Biochemist: The target is a thioesterase domain-containing protein from leotiomyceta, possibly just one domain of it: MCGHPRIVHGGLLATLLDEGLARCCFDALPSKVAVTARLEVNYRKPTPAGTFVVLRAETQRVEGRKAWVAGRIETLVDETKGEKPVVLVEANGLFISPKAGFSALLSKFT

The starting design is a 68-residue minibinder: HYAVPEMKKNGGTLEIILKMVESKKEGKRELEKRAREMLKKNGKEAEKEVRDMKIFFERVSKRWEALQ

Where does it sit?

Structural biologist: The binder's second strand pairs with the target strand running from Thr51 to Thr59. Its second helix lies against a helical stretch of the target that includes Leu12, Thr15, Leu16 and Glu19. All structures and outcomes here are model predictions, not experimental findings.

Biochemist: Let's compare each mutant with the best design so far, the parent. What does T13R do?

Structural biologist: Binder Thr13, on the second strand, rests against target Glu58. Computed binding is essentially unchanged. Arginine adds a salt bridge to that glutamate, with no evident benefit.

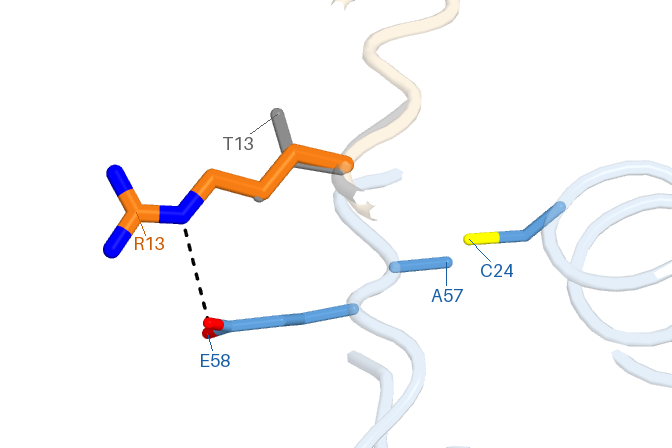
T13R near target Cys24, Ala57 and Glu58, with the old side chain gray, the new one orange and target residues blue. Dashes in these pictures mark polar contacts in a single prediction; only those that persist from model to model count as bonds in the text.

Biochemist: And E6A?

Structural biologist: Glu6, on the binder's first strand, has no lasting contact with the target. The mutant ranks about the same. Alanine makes none either, which probably explains the tolerance.

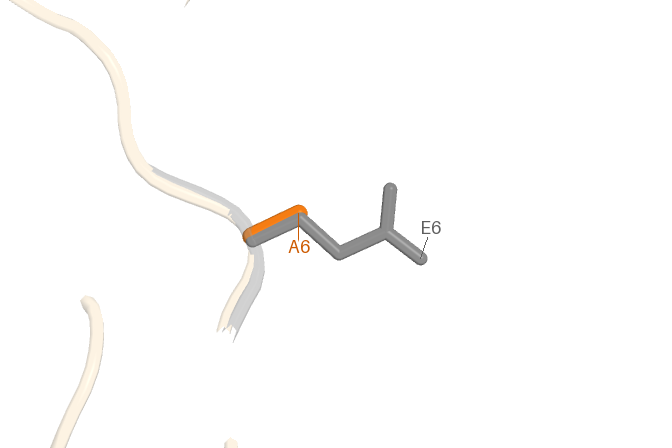
E6A, with no target residue near enough to draw.

Biochemist: What about M20T?

Structural biologist: Binder Met20, on the second strand, touches target Val8 and Val53 and shares a backbone hydrogen bond with Thr51. The predicted effect is neutral. Threonine instead hydrogen-bonds to the backbone of target Gly50, while binder Ile17 and Ile55 reach target Phe52 and Arg23, respectively. These gains may offset the losses.

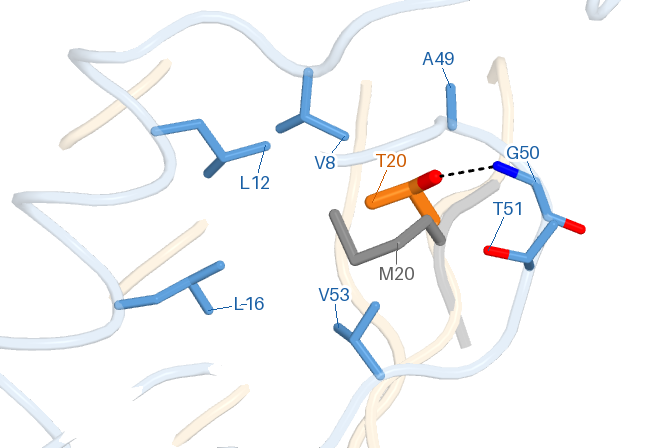
M20T among target residues including Val8, Gly50, Thr51 and Val53.

Biochemist: How does E15W/L18Y fare?

Structural biologist: Both sit on the second strand. Binder Glu15 touches target Val54 and forms a salt bridge with Arg56, while binder Leu18 lies against target Leu16 and Val53. Computed binding goes down sharply. Tryptophan keeps both neighbors but loses the salt bridge, and tyrosine trades side-chain contact with target Val53 for Leu55. Binder Ile16, Phe56 and Val60 also lose contacts. Either lost charge or added bulk could be responsible.

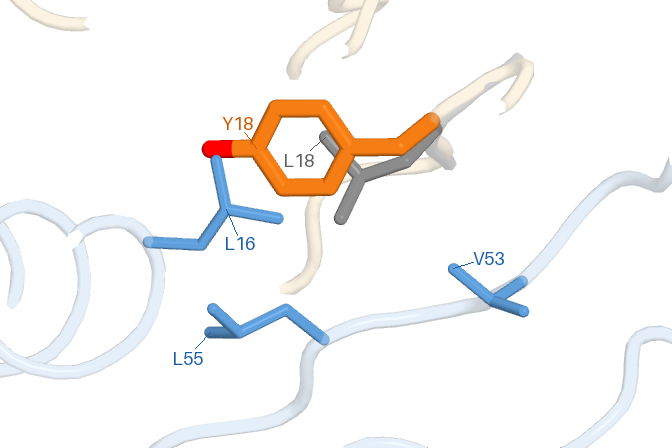
L18Y with target Leu16, Val53 and Leu55.

Biochemist: What happens with the charge reversal E22R?

Structural biologist: Glu22, in a binder loop, only grazes target Arg6. The mutant ranks level with the parent. The new arginine finds no stable partner, suggesting that this position contributes little here.

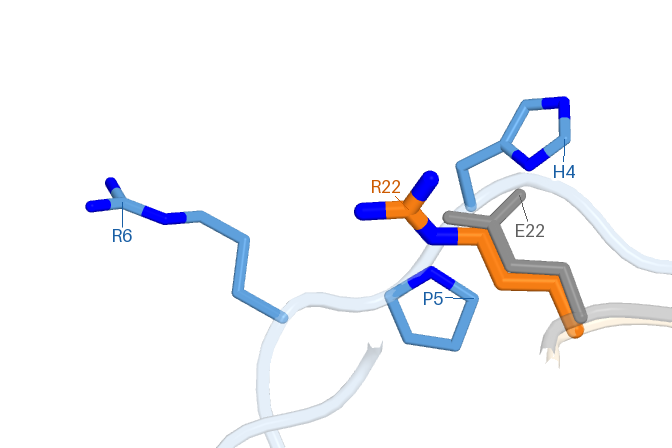
E22R near target His4, Pro5 and Arg6.

Biochemist: And L14G/L18I?

Structural biologist: Leu14, on the binder's second strand, nestles against target Gly20, Arg23 and Cys24, and binder Leu18 meets target Leu16 and Val53. This mutant is predicted to bind far more weakly. Glycine retains only the backbone hydrogen bond to target Ala57, whereas isoleucine keeps its neighbors and adds target Leu55. Losing the side chain at 14 is the likelier cause, though the swaps aren't separated.

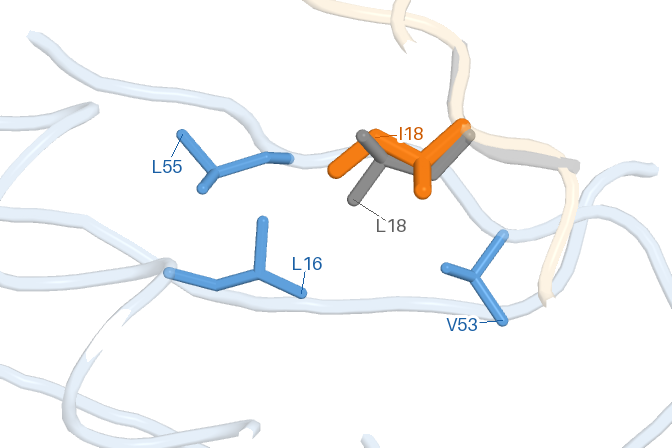
L18I beside target Leu16, Val53 and Leu55.

Biochemist: What about K9I/V60S?

Structural biologist: Binder Lys9, on the first strand, touches target Cys24 and pairs with the charge of Asp27. Val60, on the binder's second helix, contacts target Thr15, Leu16 and Glu19. The predicted effect is negative. Isoleucine has no steady contact, and serine only brushes valine's partners. Both positions lose packing, so either could contribute.

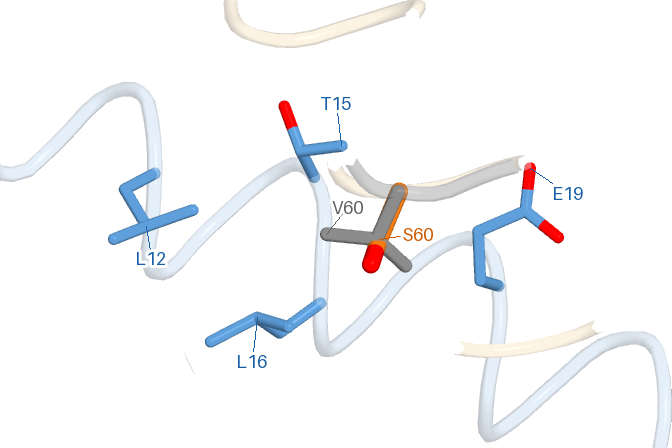
V60S with target Leu12, Thr15, Leu16 and Glu19.

Biochemist: How about Y2F/K9L?

Structural biologist: On the binder's first strand, Tyr2 hardly reaches target Leu12, and Lys9 has its contacts with target Cys24 and Asp27. Computed binding goes up, and this mutant becomes the parent. Phenylalanine settles against target Leu12 and Leu16, while leucine keeps Cys24 without the salt bridge. Binder Pro5 gains target Phe52, and binder Ala3 leaves target Leu16. Removing the hydroxyl may suit the ring to that greasy patch, but neither swap can take sole credit.

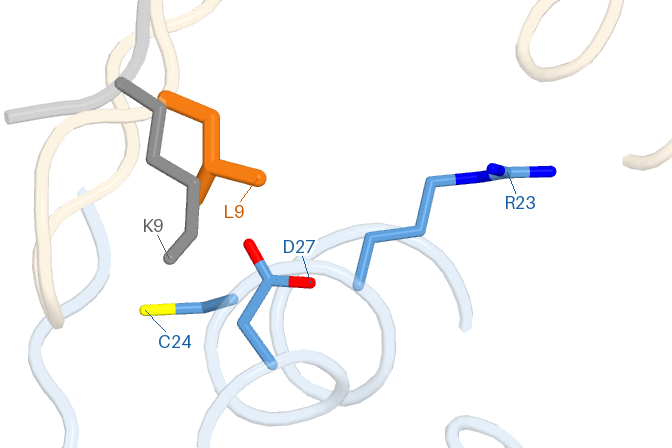
K9L with target Arg23, Cys24 and Asp27.

Biochemist: What does L67P do to this parent?

Structural biologist: Leu67, near the end of the binder's second helix, lightly touches target Thr15. The mutant ranks far worse. Proline has no lasting target contact, and a salt bridge that binder Glu22 makes with target Arg6 in this parent disappears. Proline lacks a backbone amide hydrogen and may disturb the helix, but the contacts alone don't explain so large a drop.

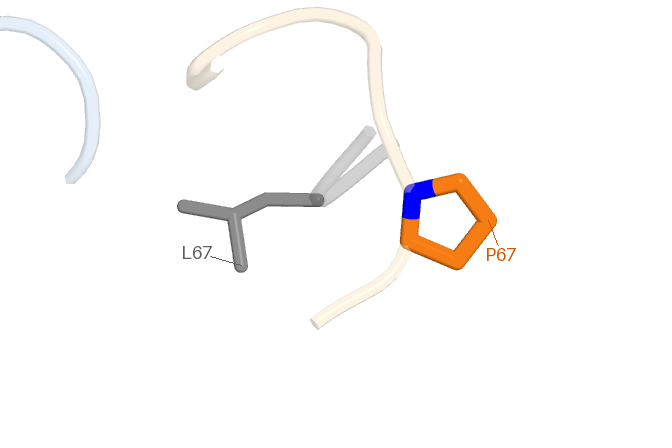
L67P, with the old binder laid onto the new pose and no target residue close enough to draw.

Biochemist: And T13R in this background?

Structural biologist: Binder Thr13 still leans on target Glu58. This time the mutant is predicted to bind more weakly. Arginine touches the glutamate without a salt bridge, and binder Lys48 comes near target Arg23, although binder Arg59 moves away from that same positive charge. The cause is unclear, but a swap's outcome can evidently depend on its parent.

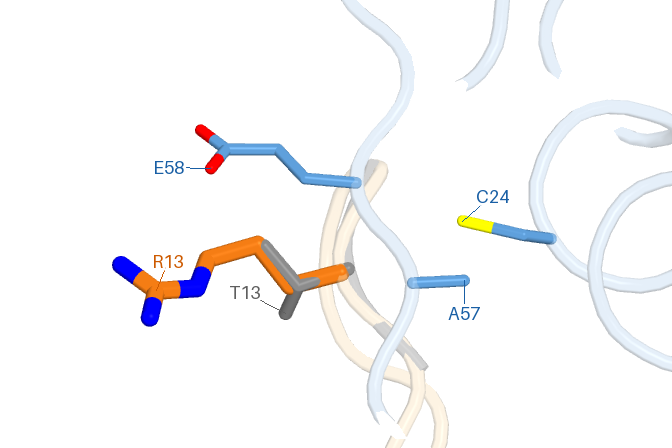
T13R beside target Cys24, Ala57 and Glu58.

Biochemist: What comes of I16M/F56M?

Structural biologist: Ile16, on the binder's second strand, meets target Leu55 through both backbone and side chain. Phe56, on its second helix, covers target Leu16 and Glu19. Computed binding goes down. Binder Met16 keeps only the backbone bond, and Met56 keeps only target Glu19. Flexible methionines may fill these spaces less well than a branched chain and a ring.

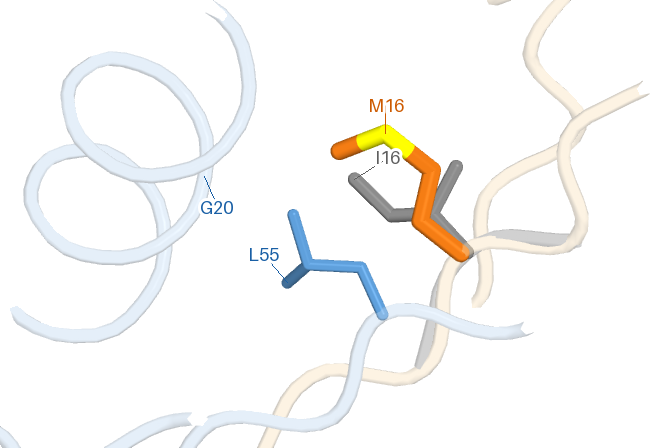
I16M with target Gly20 and Leu55.

Biochemist: And L14Q alone?

Structural biologist: In this parent, binder Leu14 lies against target Gly20 and Cys24. The predicted effect is strongly negative. Glutamine holds target Cys24 and the backbone bond to Ala57 but loses Gly20, and binder Phe2 and Pro5 lose their packing. This single swap suggests that the spot prefers a nonpolar side chain, perhaps because an amide is costly to take out of water.

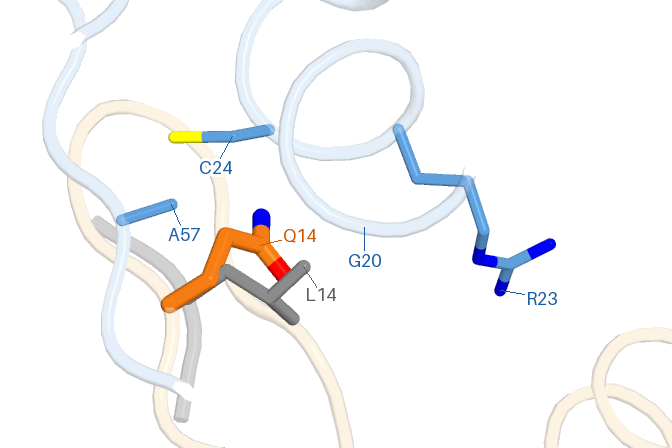
L14Q with target Gly20, Arg23, Cys24 and Ala57.

Biochemist: How does L9D/L18W compare?

Structural biologist: Binder Leu9 touches target Cys24, and binder Leu18 touches target Leu16 and Val53. The mutant ranks much worse. Aspartate forms a salt bridge with target Arg23 but sits near the like-charged Asp27. Tryptophan keeps target Leu16 and the backbone bond to Val53, but no longer packs against that valine. Binder Phe2 and Pro5 again lose contact. Repulsion, excess bulk or both may be at work.

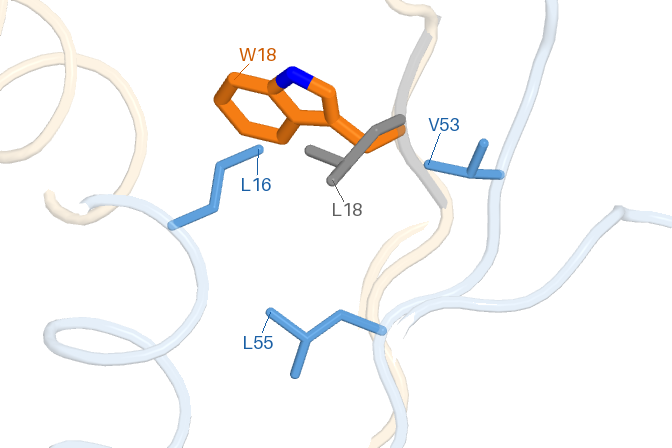
L18W near target Leu16, Val53 and Leu55.

Biochemist: What about G12K/I16M?

Structural biologist: Gly12, in a binder loop, makes a backbone hydrogen bond with target Thr59, and binder Ile16 rests on target Leu55. The pair is predicted to bind more weakly. Both backbone bonds survive and lysine adds a salt bridge to target Glu58, but methionine loses the Leu55 packing, and binder Phe2 and Pro5 lose theirs. Both mutants containing I16M fall behind, which casts suspicion on it without isolating it.

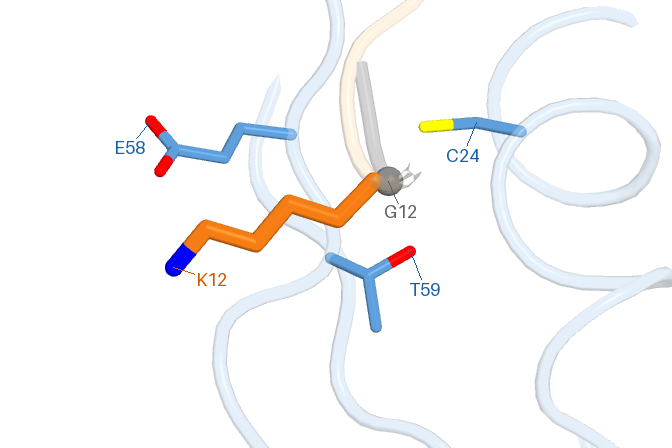
G12K with target Cys24, Glu58 and Thr59.

Biochemist: And L14F/K19Q?

Structural biologist: Binder Leu14 contacts target Gly20 and Cys24, while Lys19, farther along the same strand, lies on target Phe52. Here the predicted effect is negative. Glutamine keeps that contact, and phenylalanine adds packing against target Arg23 and Ala57, yet binder Phe2 and Pro5 lose their partners. The larger ring may shift the binder, though K19Q could also contribute.

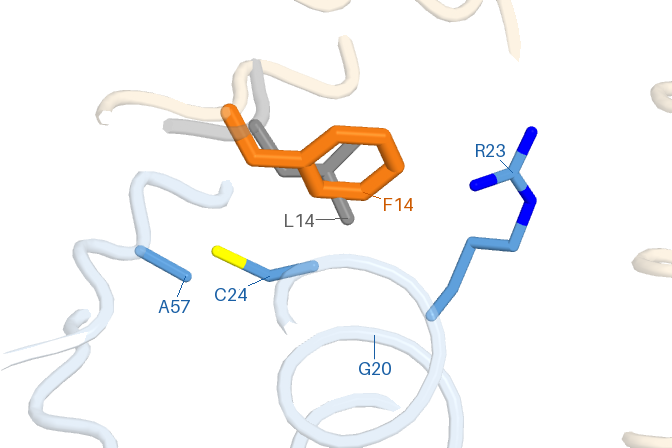
L14F beside target Gly20, Arg23, Cys24 and Ala57.

Biochemist: What does P5L do?

Structural biologist: Pro5, on the binder's first strand, touches target Phe52. The mutant is predicted to bind more tightly and becomes the parent. Leucine touches the same residue, so no new partner explains the gain. It may cover the aromatic ring better, or suit a strand better than proline does.

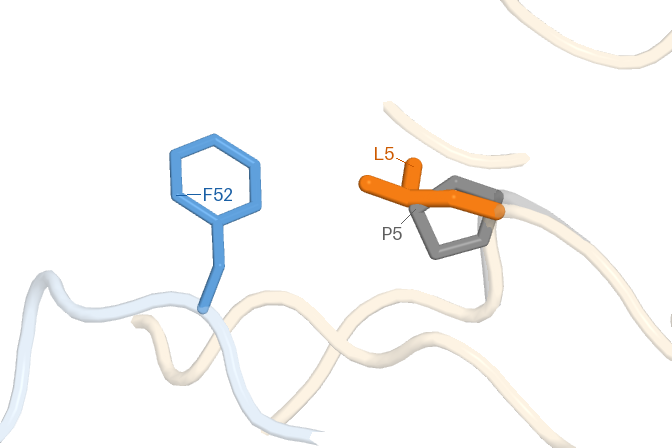
P5L with target Phe52.

Biochemist: Which design comes out best overall?

Structural biologist: Y2F/P5L/K9L, which ranks far better than the start and has a confidently predicted interface: HFAVLEMKLNGGTLEIILKMVESKKEGKRELEKRAREMLKKNGKEAEKEVRDMKIFFERVSKRWEALQ

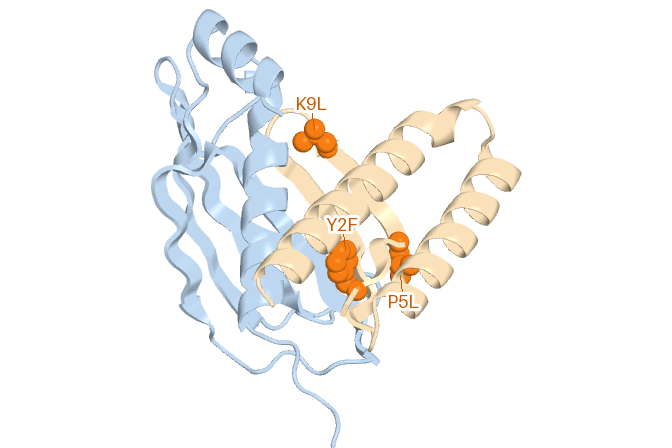
The final complex, with the target pale blue, the binder pale orange and side chains that differ from the start as orange spheres.

Biochemist: So what does this target want from a binder?

Structural biologist: The predictions favor a paired strand with snug nonpolar side chains: binder Leu14 against target Gly20 and Cys24, binder Ile16 against target Leu55, and binder Leu18 against target Leu16 and Val53. Of these, only position 14 is tested alone. On the first strand they favor hydrophobic Phe2, Leu5 and Leu9, facing the target's Leu12 and Leu16 patch, Phe52 and Cys24, respectively.

The best design also keeps binder Phe56, Val60 and Trp64 against the target's helical region. Salt bridges join binder Glu15 to target Arg56 and binder Arg59 and Arg63 to target Glu19, though their individual worth is untested.

The predictions argue against glycine or glutamine at binder position 14 and proline at 67. Less certainly, because the swaps come in pairs, they disfavor large aromatics at 14 or 18, methionine at 16, aspartate at 9 and serine at 60. No mutant with a new salt bridge at a swapped position improves on its parent, so the predictions favor well-fitted hydrophobic packing over extra charge pairs.